Client: What surface does this minibinder cover on bacterial inosine-5'-monophosphate dehydrogenase?

Target: MKIVRQLLESKGNSILAVTPDTCVYDALVIMAEKHVGALLVMEGDRLVGIFSERDYAREIALKGKTSRDTPISAAMTPQHCLITVTLNDTVESCMNLISDKRIRHLPVLDDGRVVGVLSIGDLVKETIAHQRFLIDQLESYIKS

Starting binder: SREVRKATVKFLEVVLEHANDDWDAQAMEVVFLLQRSDEGALRAAEQLFEDMDGAGALTGPARRRARRYLRELREAVAEVKRNQ

Consultant: Its first two helices cover a mostly helical patch: target residues I120 to I142, M95 to S99, and nearby R104. Every structure here is modelled, and each effect on binding comes from a computed score rather than an experiment. Replacements are always in the binder, and their contact partners in the target.

Client: What does L16V do? In helix 1, L16 rests against target I128.

Consultant: It is predicted to be helpful and becomes the baseline, the design to beat. V16 touches both I128 and K125. Binder M28 gains target I98 and binder L34 gains Q131, while binder D24 loses its hydrogen bond to the G121 backbone. The shorter side chain may let the helices settle differently.

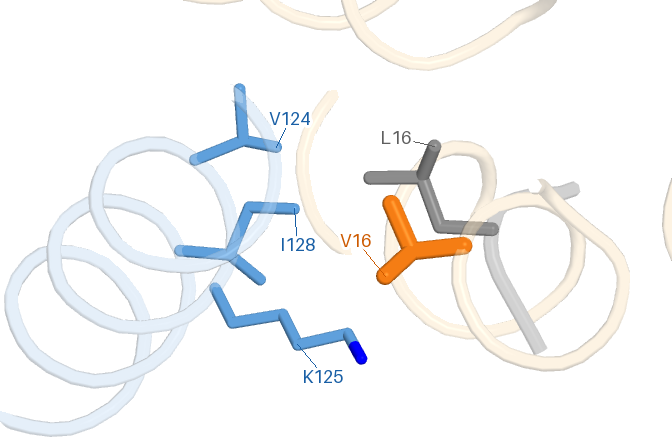
L16V beside target V124, K125 and I128, with the old side chain gray, the new one orange and target residues blue. Here and below, any dashes link polar atoms that lie close in one sampled model; the description keeps to bonds found in a majority of the models.

Client: And R2V, E13V and M28L? R2 grazes target I142, E13 touches I128 and forms a salt bridge with R132, and M28, in helix 2, sits among M95, I98, I120 and V124.

Consultant: That design is far inferior by the score, with no reliable placement on the target. Losing the salt bridge or methionine's flexible fit could be responsible.

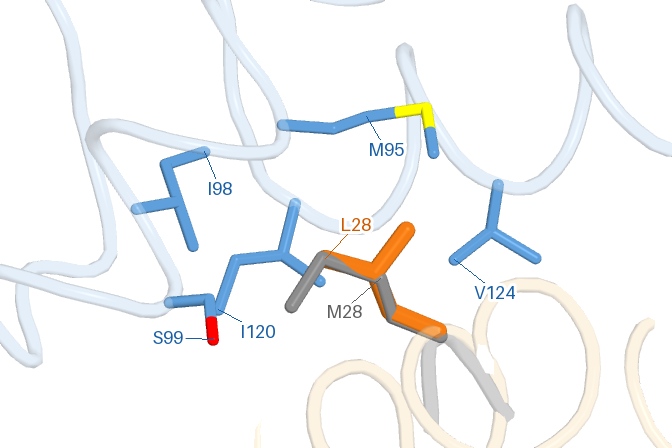
M28L with target M95, I98, S99, I120 and V124.

Client: What about D21E in helix 2? The D21 backbone hydrogen-bonds to target R104.

Consultant: It is predicted to be harmless, without a gain, so the baseline stays. The longer E21 bonds to the backbone of target G37 instead, and binder M28 loses I98, apparently an even trade.

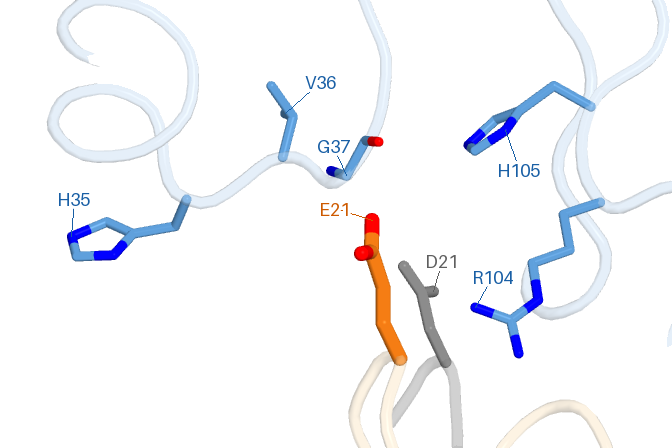
D21E with target H35, V36, G37, R104 and H105.

Client: Suppose E13D comes with A25V. E13 meets target I128 and R132, while A25, in helix 2, just brushes I120.

Consultant: The pair is predicted to destabilize the complex greatly, and no trustworthy arrangement emerges. Aspartate keeps the charge but may fall short of R132, or valine may crowd I120.

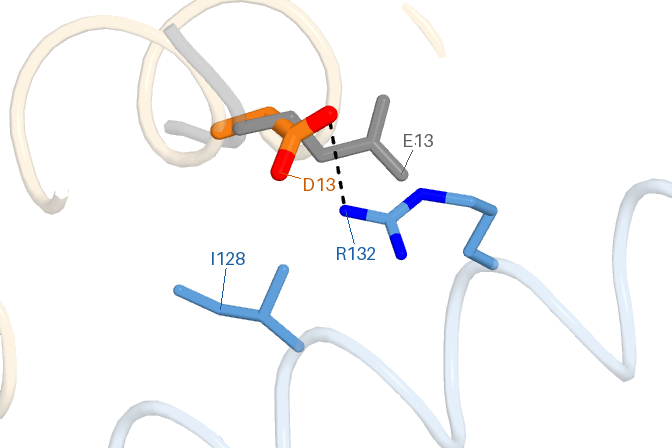
E13D with target I128 and R132.

Client: How does L12F fare alone? L12, in helix 1, lies against target I128.

Consultant: It is predicted to be very harmful. The binder's position becomes uncertain, so the new contacts are unknown, but a rigid ring probably fits poorly in a space that suits leucine.

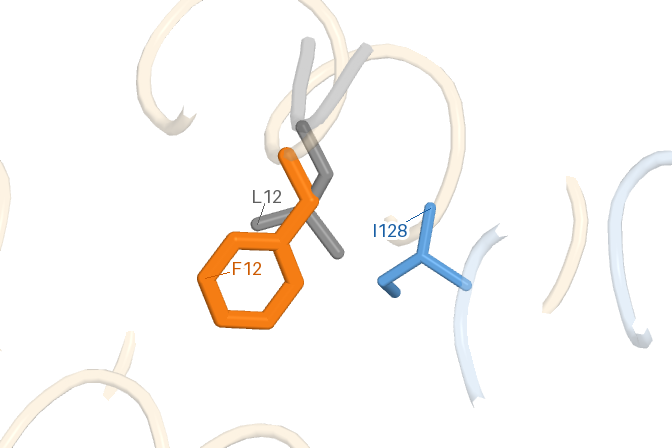
L12F with target I128.

Client: What of L12Y, E13M and V16I? All three existing residues touch target I128, and E13 also pairs with R132.

Consultant: By the score this is far inferior to the baseline, again without a dependable structure. Another ring at position 12 is a plausible cause, though the lost charge and larger residue 16 may contribute.

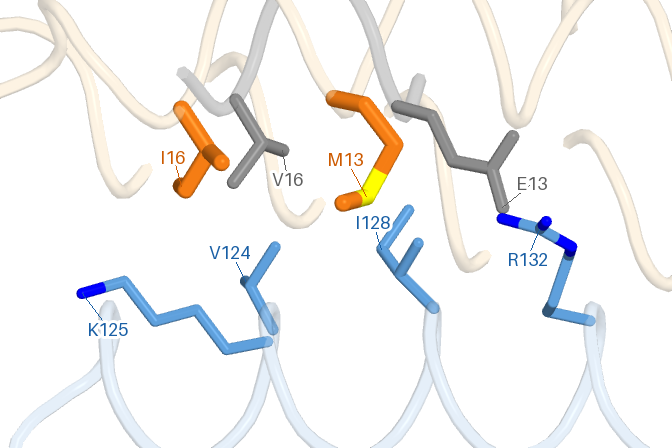
V16I and E13M with target V124, K125, I128 and R132.

Client: Take V9A in helix 1, with D22N and D24M in helix 2. V9 contacts target R132 and I135, D22 skims R104, and D24 lies on I120 and G121.

Consultant: The score is about level, and nothing carries forward. N22 hydrogen-bonds to R104 and M24 adds V124, but A9 only grazes I128. Binder R5 loses Q131 and I135, and binder D21 loses its bond to R104. Gains on helix 2 may offset losses on helix 1.

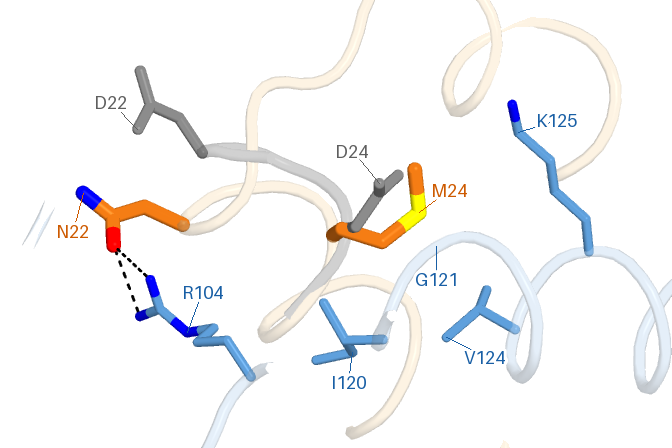
D24M and D22N with target R104, I120, G121, V124 and K125.

Client: And A27L? In helix 2, A27 hardly reaches target V124.

Consultant: This replacement is predicted to be harmless, but is not kept. Leucine scarcely touches V124 either, suggesting that the position lies off the main contact surface. Binder R5 loses Q131 and I135, and binder D24 loses G121, at little apparent cost.

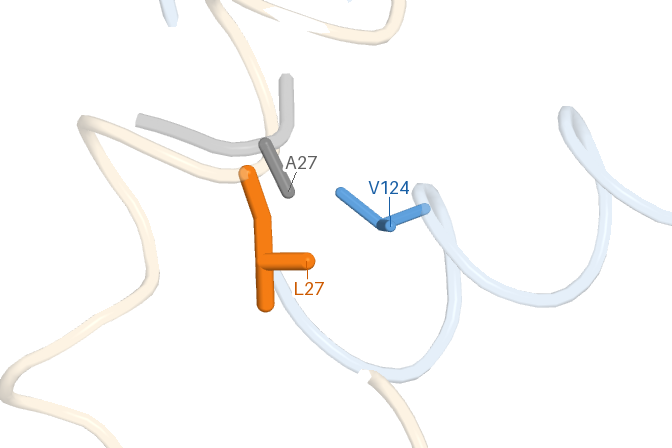
A27L with target V124.

Client: What happens with D24M and P61E? D24 rests on target I120 and G121; P61, in helix 4, has no lasting target contact.

Consultant: They are predicted to stabilize the complex greatly, and both enter the baseline. M24 spans I120, G121, V124 and K125, while E61 still has no steady partner. Binder D22 gains a salt bridge to R104, and binder D21 trades its backbone bond for packing against R104 and I120. Binder V31 and L34 lose T127 and Q131, respectively. Methionine plausibly suits this largely nonpolar patch better than aspartate, but D24M brings no net gain in the earlier combination, and P61E could matter through the binder's own fold.

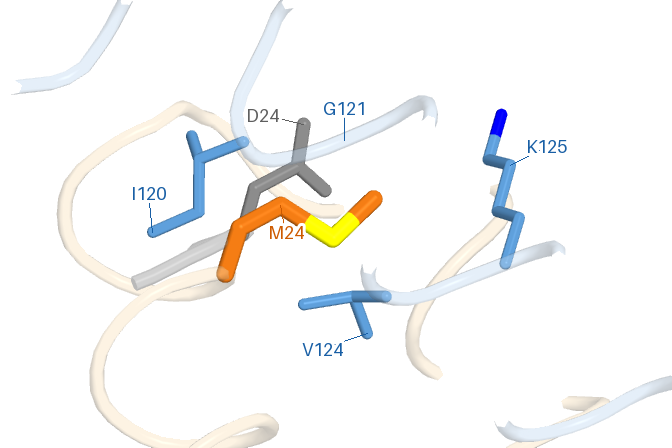
D24M with target I120, G121, V124 and K125.

Client: How about R5Q, D21E and V31L? R5, in helix 1, touches target I135, D21 meets R104 and I120, and V31, in helix 2, brushes T127.

Consultant: This design is superior by the score and becomes the baseline. Q5 keeps I135 and hydrogen-bonds to Q131, E21 adds a hydrogen bond to H105, and L31 packs against T127 and I128, although binder V16 loses K125. Extra reach at 21 and 31 may help, but D21E alone makes little difference on the earlier baseline, and no single replacement can take the credit.

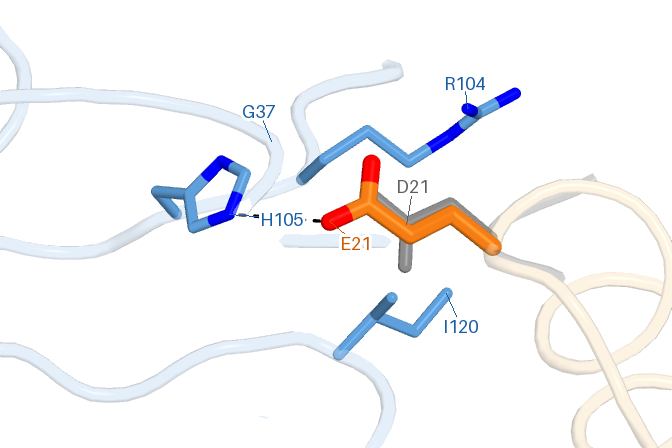
D21E with target G37, R104, H105 and I120.

Client: What about R2I with M24V? R2 now lies against target L138, and M24 covers I120, G121, V124 and K125.

Consultant: Together they are predicted to be harmless, leaving the baseline unchanged. I2 keeps L138, V24 holds only I120 and V124, and binder Q5 loses its bond to Q131. Covering the nonpolar side chains may be what counts at 24.

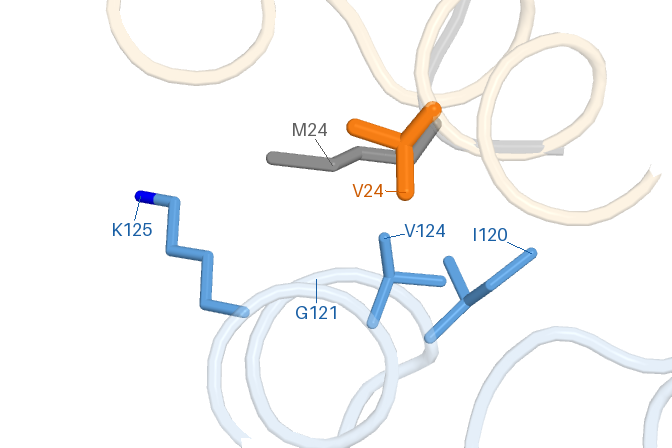
M24V with target I120, G121, V124 and K125.

Client: Consider E21Y, D22F and M24R. E21 contacts target R104, H105 and I120, D22 pairs with R104, and M24 covers the patch around V124.

Consultant: The combination is predicted to be very harmful, and it yields no credible bound structure. Removing two acids near R104 and putting a positive charge near K125 probably mismatches this surface, though bulk could also matter.

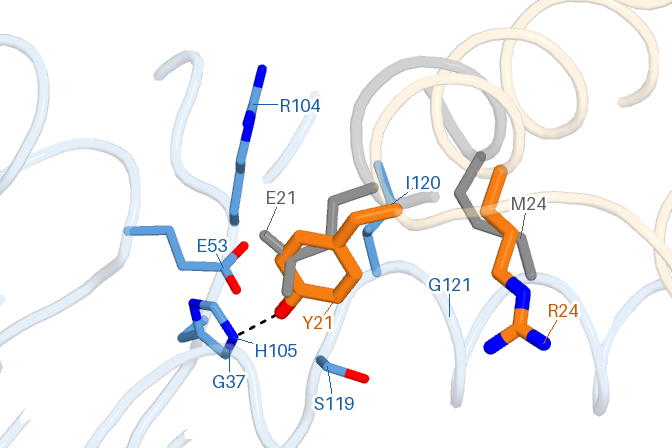
E21Y and M24R with target G37, E53, R104, H105, S119, I120 and G121.

Client: And L12G with A25G? L12 leans on target I128, and A25 lightly touches I120.

Consultant: The prediction is a strongly destabilized complex. G12 hardly reaches I128, and G25 remains marginal at I120. Binder E21 leaves R104, H105 and I120 for the G121 backbone, while binder V16 regains K125. Glycine likely leaves a gap at 12 and may loosen both helices.

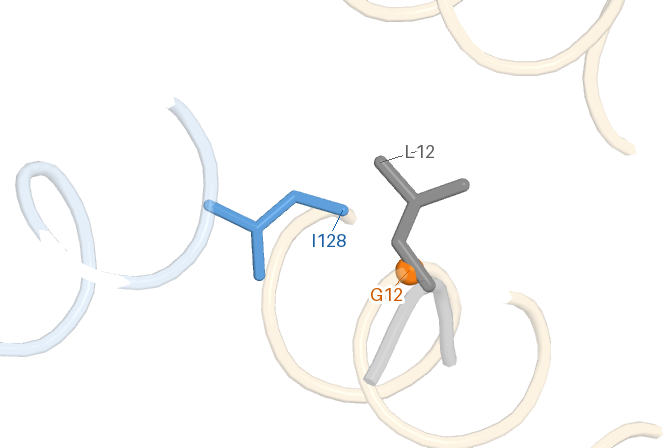
L12G with target I128.

Client: What do R2W and K6Y do in helix 1? R2 touches target L138, while K6 touches I135 and forms a salt bridge with E139.

Consultant: They leave the score about the same and are not retained. W2 keeps L138 and Y6 keeps I135, but the salt bridge goes, as do binder Q5's contacts with Q131 and I135. This end of the helix seems tolerant of rings.

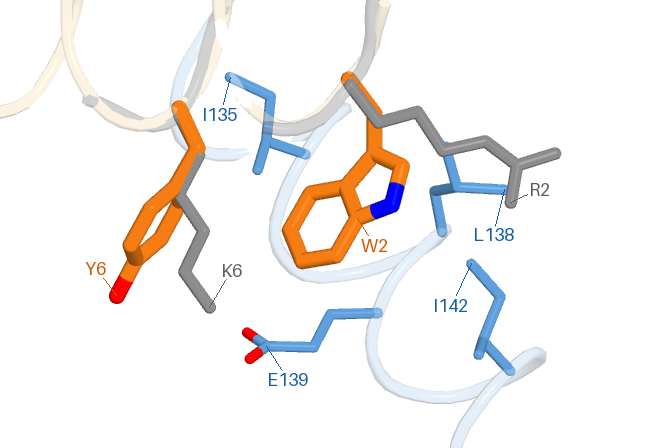
K6Y and R2W with target I135, L138, E139 and I142.

Client: How do E21I and F32Y compare? E21 meets target R104 and I120 and bonds to H105; F32, in helix 2, sits on M95 and S99.

Consultant: The design is inferior by the score. I21 keeps the packing but cannot make the H105 bond, Y32 has no steady contact, and binder M24 loses I120. Tyrosine's hydroxyl may be unwelcome near M95, but its effect cannot be separated from that of I21.

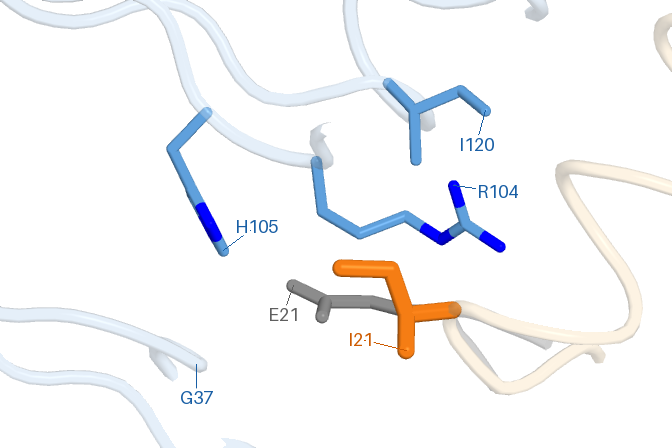
E21I with target G37, R104, H105 and I120.

Client: And K6I, V9A and M24Y? K6 contacts target I135 and E139, V9 meets Q131, R132 and I135, and M24 spans I120, G121, V124 and K125.

Consultant: These are predicted to destabilize the complex substantially. Y24 keeps those partners and hydrogen-bonds to K125, but I6 retains only I135 and A9 makes just glancing contacts. Binder Q5 loses Q131 and I135, binder L31 loses I128, and binder K10 comes near the similarly charged R132. Helix 1 may be poorly seated. Yet V9A and loss of the E139 bridge each occur in designs with level scores, so the combination or tyrosine's bulk may be responsible.

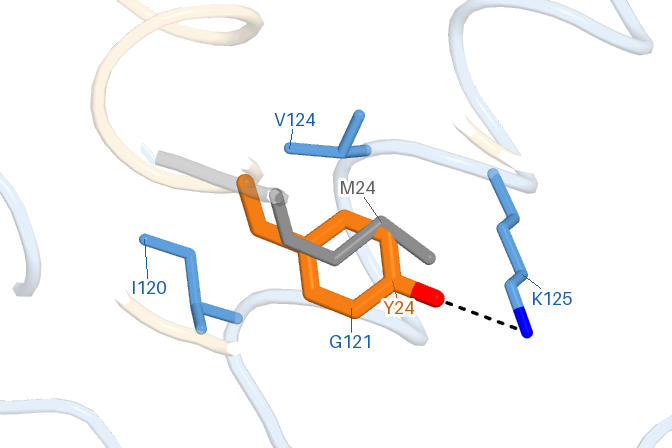
M24Y with target I120, G121, V124 and K125.

Client: Which design is best overall?

Consultant: The one carrying R5Q, L16V, D21E, D24M, V31L and P61E. It is far superior to the start by the score, with a confidently predicted interface.

Its sequence: SREVQKATVKFLEVVVEHANEDWMAQAMEVLFLLQRSDEGALRAAEQLFEDMDGAGALTGEARRRARRYLRELREAVAEVKRNQ

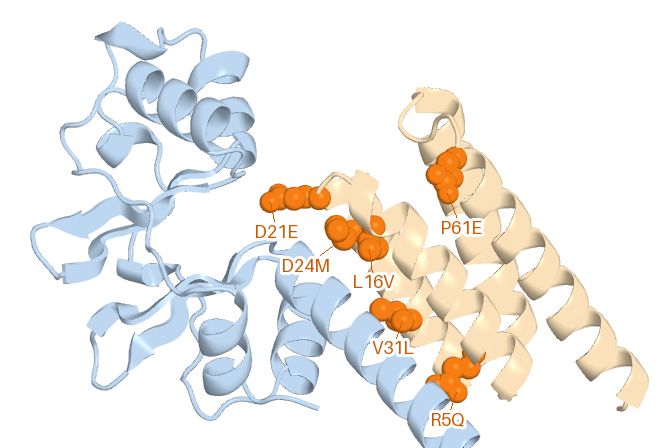
The whole final complex, with the target pale blue, the binder pale orange and side chains that differ from the start as orange spheres.

Client: So what does this target want from a binder?

Consultant: The predictions favor moderately sized aliphatic side chains around target I128, from binder L12, V16 and L31, with V9 against target I135. On helix 2 they favor methionine or perhaps valine at 24 over target I120 and V124, and M28 and F32 against target M95. Acids flank this core: binder E13 pairs with target R132, while E21 and D22 engage target H105 and R104. Binder positions 2, 6 and 27 look more permissive.

The clearest thing to avoid is a ring at binder position 12. Less certainly, since the replacements come in groups, the predictions disfavor glycines at 12 and 25, shortening or neutralizing E13, replacing M28 or F32, hydrophobic residues at 21 and 22, and arginine or tyrosine at 24.